Interviewer: What is the target, and where does the antibody sit on it?

Designer: It is a winged helix DNA-binding protein from Streptosporangiaceae. The site is mostly helical, with a hydrophobic patch bordered by arginines and an acidic loop. All structures and binding effects here are predictions from modelled interfaces, not measurements.

Interviewer: The target sequence is: MSDDDTRPGDTQPDGTASDRHGPGGTAADRDVPDRHGPELGVPELDPVIHAQARLRVVATLNVLPDGDEMAFNSMKQLLGMTAGNLSVHLTKLEDAGYVRINKTHRGRTPVTFVALTKRGRLAFEEYTKAVRALLDNAGGRP

The starting antibody Fv is: VH: QVKLVESGGGVVQPGRSLRLSCEASGFISLNDSAHWVRQAPGKGLEWVAVILLFLGLKYYADSVKGRFTISRDNSKNTVFMQMDSLRAEDTAVYYCHRSVHRGGSYFDYWGQGTLVTVSS VL: DIQMTQSPSTLSASVGDRVTITCRASQFIGRTLAWYQQKPGKAPKLLIYKASKLESGVPSRFSGSGSETHFTLTISSLQPDDVATYYCQETRYLSFTFGQGTKVEIK

Numbering runs sequentially along each chain. Antibody residues are labelled heavy or light, and the rest are the target's. What happens in round one, with heavy I28L + heavy F54D + light F96M?

Designer: Computed binding goes down sharply, and the start remains the working design. Heavy Phe54, in CDR-H2, lies against Leu55, Phe124, Tyr127, Thr128 and Val131, light Phe96 meets Val63, and heavy Ile28 has no lasting contact. The mutant cannot be placed reliably. Burying aspartate in that hydrophobic patch is probably costly, though the three mutations aren't separated.

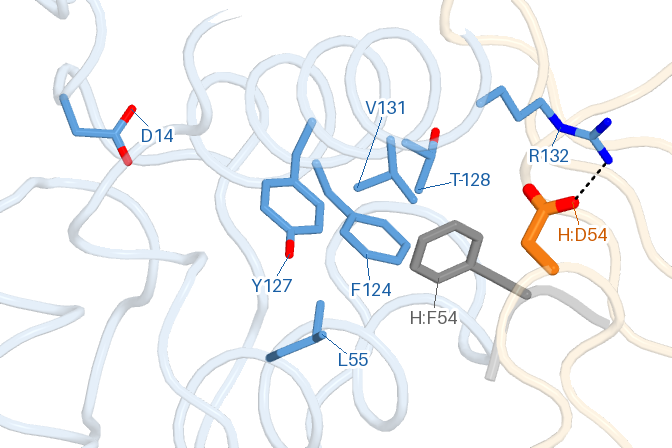
Heavy F54D, with the old side chain gray, the new one orange and target residues including Leu55, Phe124 and Tyr127 blue. In every panel, a dashed line is a polar contact in that particular model; a bond that most other predictions lack is treated as absent in the text.

Interviewer: And heavy S33W, in CDR-H1?

Designer: It sends computed binding far down. The serine just grazes Val63, and the tryptophan version has no dependable pose. There may be too little room for the ring.

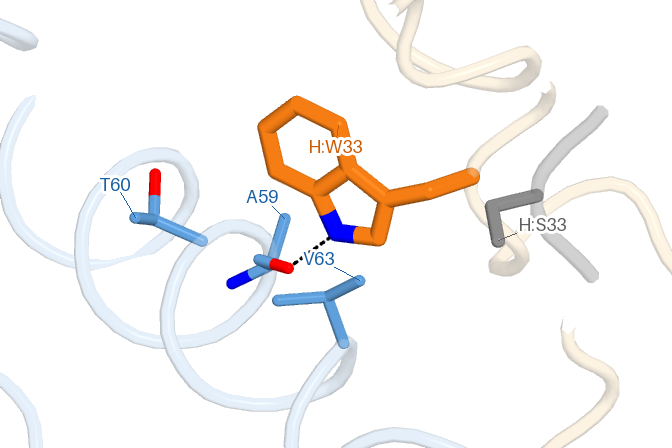
Heavy S33W beside target Ala59, Thr60 and Val63.

Interviewer: What about light T32K + R92F + L94K?

Designer: Computed binding drops steeply. Originally, light Thr32 touches Asp68, light Arg92 forms a salt bridge with Glu69, and light Leu94 sits among Val63, Met70 and Leu78. The new arrangement is uncertain, but removing an ion pair and putting charge among nonpolar residues could both hurt.

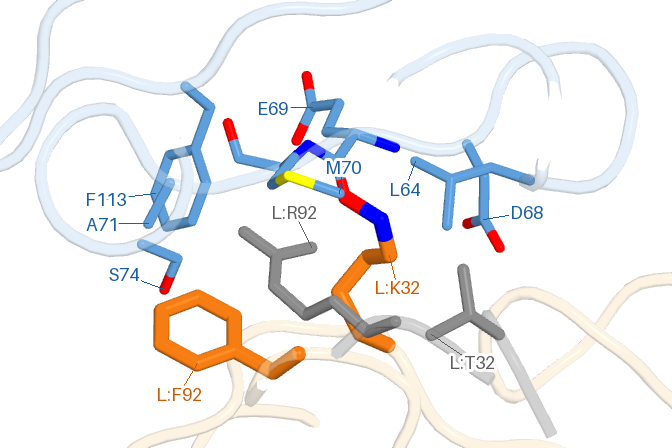
Light T32K + R92F with target Asp68, Glu69 and Phe113.

Interviewer: Round four is heavy F27I.

Designer: Computed binding holds about level, so the mutation isn't kept. The pose moves, but neither side chain at this CDR-H1 position steadily touches the target.

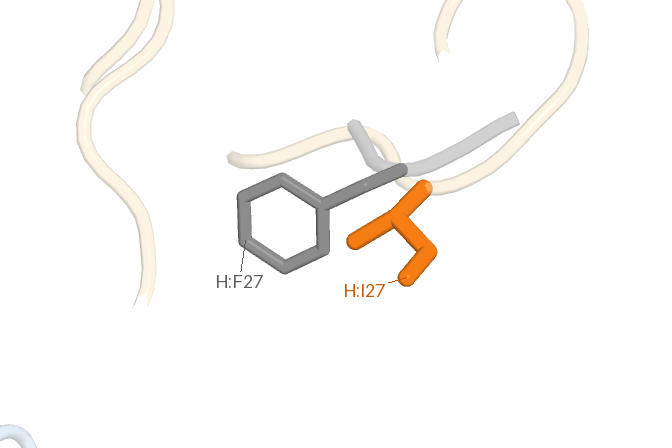
Heavy F27I, with the old binder overlaid on the new pose and no target residue near enough to draw.

Interviewer: How does heavy L57D + light K50A fare?

Designer: Computed binding goes up substantially, making this the working design. Where heavy Leu57 merely rests against Arg56, aspartate forms a salt bridge. In CDR-L2, light Lys50 hydrogen-bonds to the Asp66 backbone, whereas alanine only brushes that loop. As the antibody resettles, heavy Leu30 reaches Arg132, and hydrogen bonds link the heavy Gly103 backbone to Glu125 and light Thr91 to Asp68. The charge pairing is a plausible cause, but either mutation could contribute.

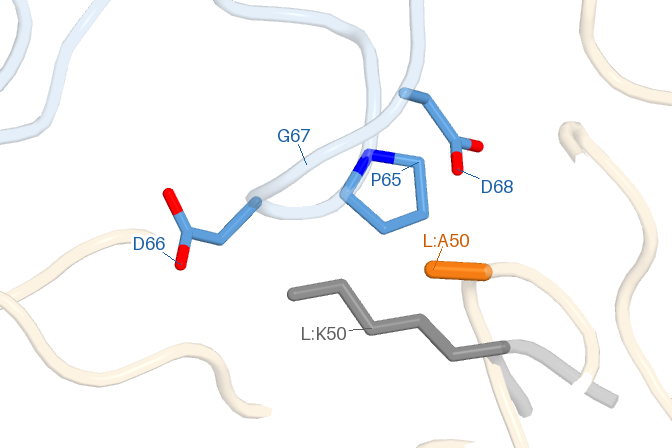
Light K50A beside target Pro65, Asp66 and Asp68.

Interviewer: What does heavy L52Q do?

Designer: Computed binding goes down. This CDR-H2 leucine contacts Ala59 and Val63. Glutamine keeps both and adds Phe124, but its polar amide probably suits that nonpolar surface less well. Heavy His101 and light Tyr49 also lose touch with Pro65.

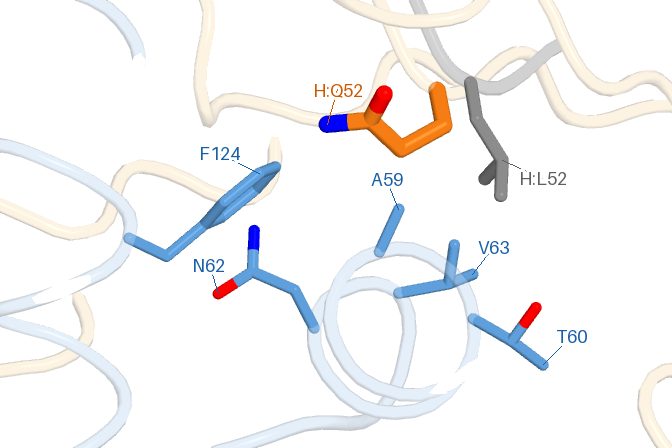
Heavy L52Q with target Ala59, Val63 and Phe124.

Interviewer: And heavy L55R, in the same loop?

Designer: Computed binding falls a long way. Like the leucine, arginine lies against target Leu55 and Arg56, but it brings positive charge close to Arg56. The pose changes and the salt bridge from heavy Asp57 disappears, which suggests repulsion.

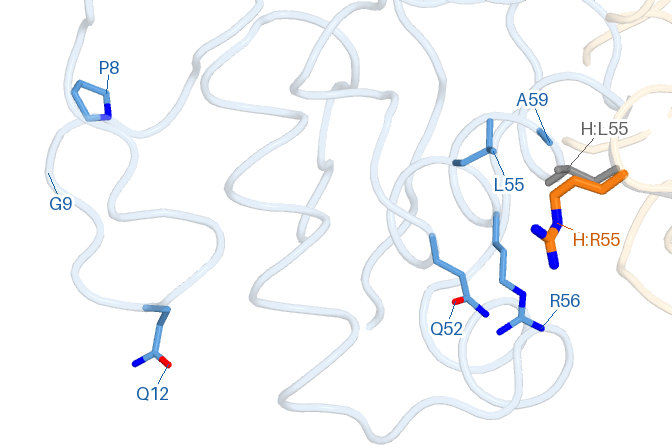
Heavy L55R near target Leu55, Arg56 and Ala59.

Interviewer: Round eight brings heavy I28W + F54I.

Designer: Computed binding is essentially unchanged, and neither is kept. Heavy Trp28 lies against Arg132 and adds a backbone hydrogen bond, where isoleucine hardly reaches it. Heavy Ile54, however, retains only target Leu55 from the phenylalanine's broad patch. A gain may be offsetting a loss.

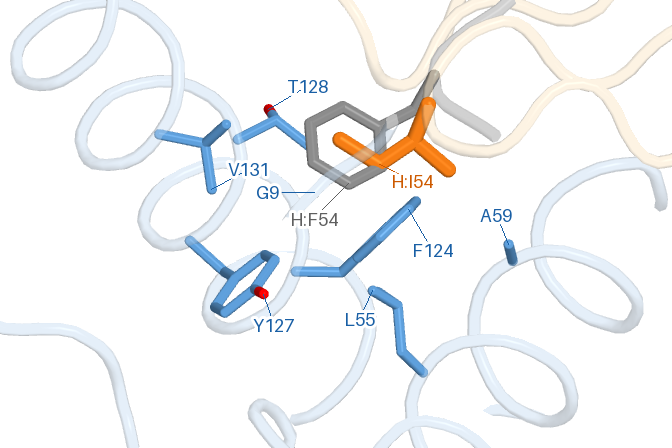
Heavy F54I with target Leu55, Phe124, Tyr127 and Val131.

Interviewer: What comes of heavy S33M + light A50K?

Designer: Computed binding goes down heavily. Methionine contacts Val63, as the serine now does, and the restored lysine touches Asp66. But light Leu94 and light Phe96 both lose Val63. Crowding by methionine would fit the earlier tryptophan result, although the lysine may share the blame.

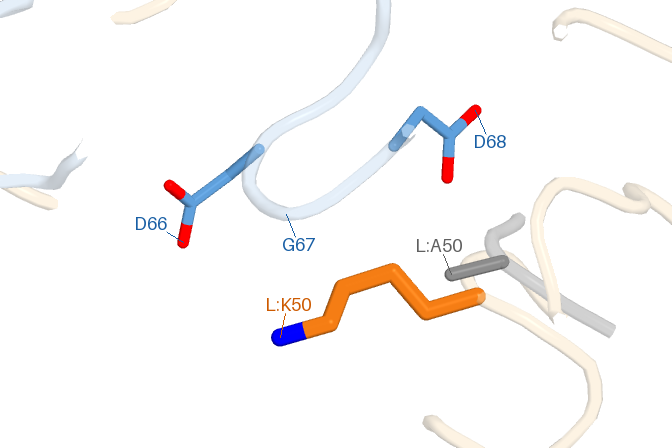
Light A50K beside target Asp66, Gly67 and Asp68.

Interviewer: And heavy Y59W?

Designer: Computed binding goes up, and the tryptophan joins the working design. Both rings rest on Leu78 from CDR-H2, while the pose adjusts and light Leu94 leaves Val63. The larger ring may cover Leu78 better, though the contacts alone don't explain the gain.

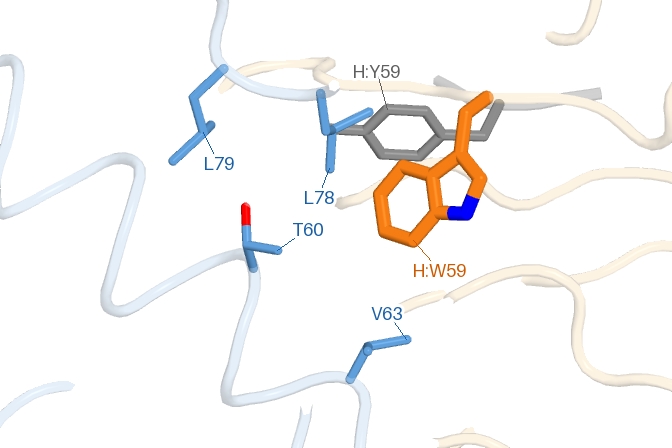
Heavy Y59W with target Thr60, Val63 and Leu78.

Interviewer: What about heavy D57P + heavy R102M + light L94I?

Designer: There is a large fall in computed binding. Proline gives up the Arg56 salt bridge. Light Ile94 keeps Leu78 but loses the leucine's contacts with Met70 and Ser74, and heavy position 102, in CDR-H3, only skims Glu125 either way. The lost bridge is a likely culprit, but it isn't isolated.

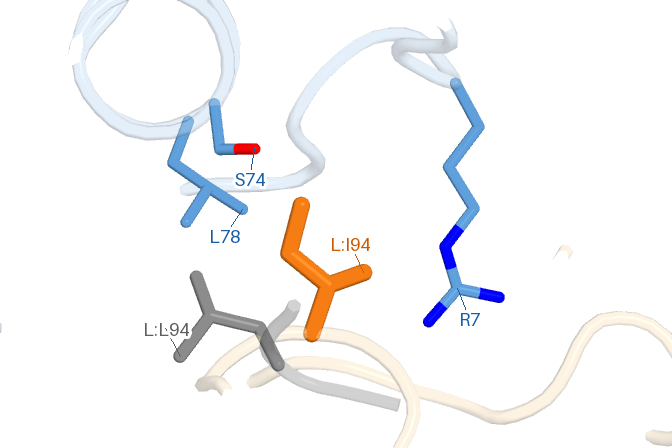
Light L94I near target Ser74 and Leu78, with the old binder overlaid on the new pose.

Interviewer: Round twelve is heavy S29R + L30T, in CDR-H1.

Designer: Computed binding goes down markedly. Arginine loses the serine's faint touch on Thr128, and threonine trades the leucine's packing against Arg132 for a glancing contact with Thr128. Heavy Asn31 also slips off Glu125, so this loop seems to loosen its hold on the helix.

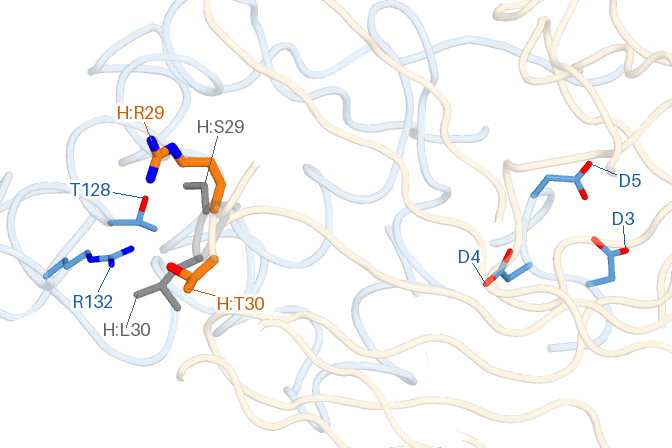
Heavy S29R + L30T with target Thr128 and Arg132.

Interviewer: How does heavy L55T + light L94I + light S95F turn out?

Designer: Computed binding rises, and all three carry forward. Heavy Thr55 keeps Arg56 but releases target Leu55. In CDR-L3, light Ile94 again holds only Leu78, and light position 95 has no stable contact before or after. The altered pose lets heavy Trp59 hydrogen-bond to the Leu78 backbone, so the benefit may be indirect, and no single mutation can claim it.

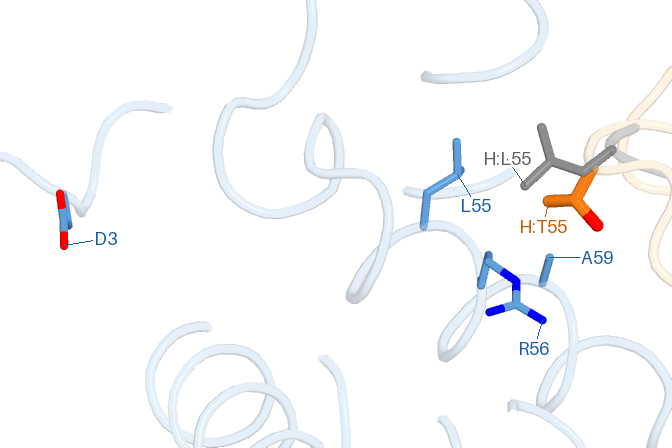
Heavy L55T near target Leu55, Arg56 and Ala59.

Interviewer: And heavy G103L + light R31H?

Designer: Computed binding hardly moves, so the working design stands. Heavy position 103 bonds to Glu125 through its backbone, which leucine can do as well as glycine. In CDR-L1, histidine loses only the arginine's marginal contact with Asp68.

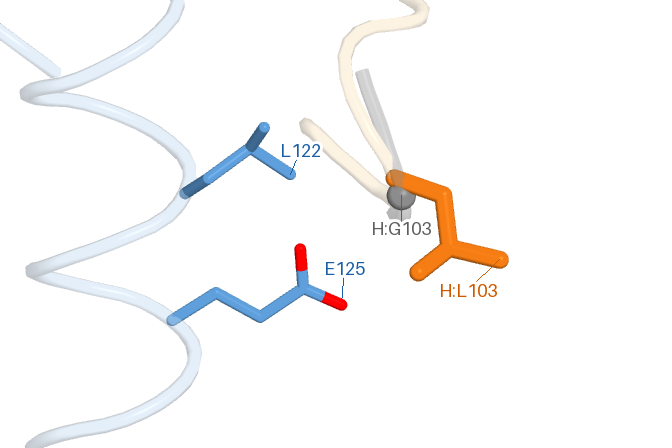
Heavy G103L beside target Leu122 and Glu125.

Interviewer: What does the framework mutation light Y49R do?

Designer: It leaves computed binding about the same and isn't adopted. Arginine preserves the tyrosine's contact with Pro65, and adds a salt bridge to Asp66 and a hydrogen bond to its backbone. The cost of stripping water from those charges may cancel the benefit.

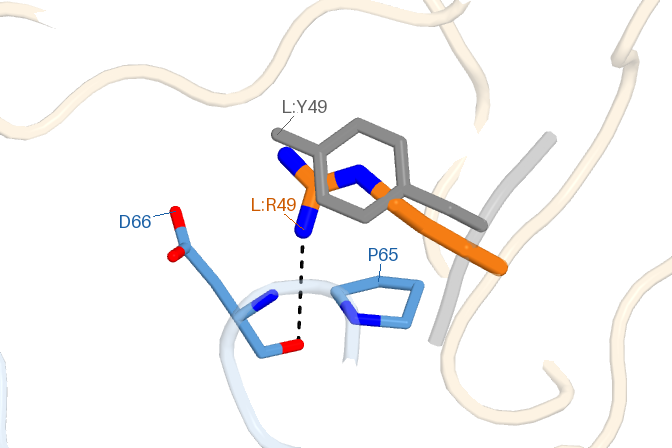
Light Y49R with target Pro65 and Asp66.

Interviewer: What about light R92L?

Designer: Computed binding stays roughly level, and arginine remains. Leucine gives up the Glu69 salt bridge, keeps Phe113, and gains Met70, Ala71 and a backbone hydrogen bond to Ser74. That looks like an even exchange.

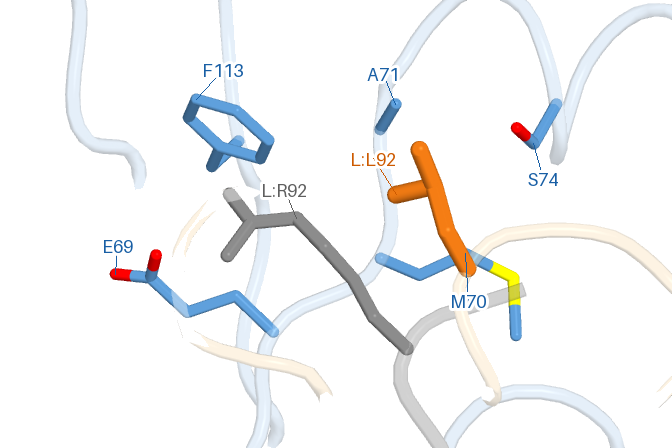
Light R92L among target Glu69, Met70, Ala71, Ser74 and Phe113.

Interviewer: And heavy W59D?

Designer: Computed binding goes down sharply. Tryptophan both covers Leu78 and bonds to its backbone, while aspartate scarcely reaches it. A short, charged side chain seems a poor match there.

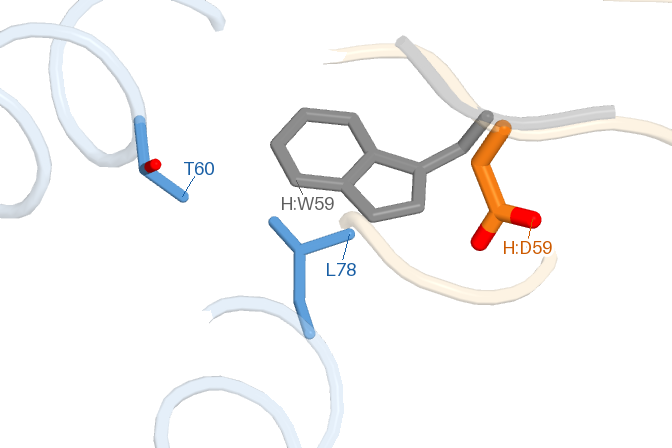
Heavy W59D with target Thr60 and Leu78.

Interviewer: Which design comes out best overall?

Designer: The one from round thirteen, carrying heavy L55T + L57D + Y59W and light K50A + L94I + S95F. Its computed binding is far above the start's, and its interface is predicted with confidence.

Its sequence is: VH: QVKLVESGGGVVQPGRSLRLSCEASGFISLNDSAHWVRQAPGKGLEWVAVILLFTGDKWYADSVKGRFTISRDNSKNTVFMQMDSLRAEDTAVYYCHRSVHRGGSYFDYWGQGTLVTVSS VL: DIQMTQSPSTLSASVGDRVTITCRASQFIGRTLAWYQQKPGKAPKLLIYAASKLESGVPSRFSGSGSETHFTLTISSLQPDDVATYYCQETRYIFFTFGQGTKVEIK

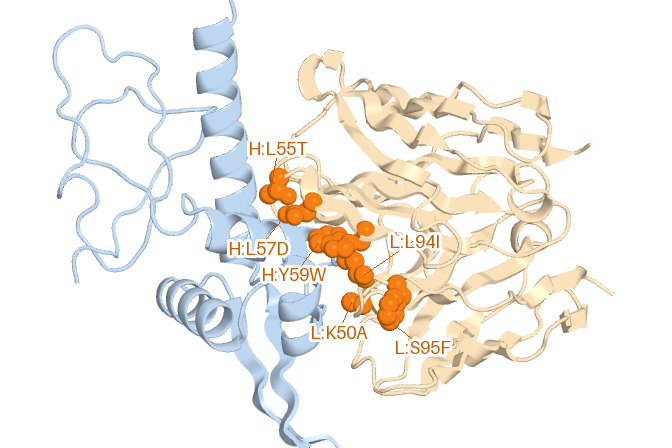
The whole final complex, with the target pale blue, the binder pale orange and side chains that differ from the start as orange spheres.

Interviewer: So what does this target want from a binder?

Designer: The predictions favor nonpolar side chains over its helices: leucine at heavy 52 against Ala59 and Val63, tryptophan at heavy 59 on Leu78, and probably a hydrophobic residue such as phenylalanine at heavy 54. Near Arg56, they favor aspartate at heavy 57 and an uncharged residue at heavy 55, though both gains come with other mutations. Heavy Leu30, heavy Asn31 and heavy His101 support the modelled interface, and light 92 accepts either arginine or leucine.

They argue against polar or charged groups on the hydrophobic surface, positive charge beside Arg56, and bulk at heavy 33. Adding positive charge opposite the acidic loop brings no predicted gain in these rounds.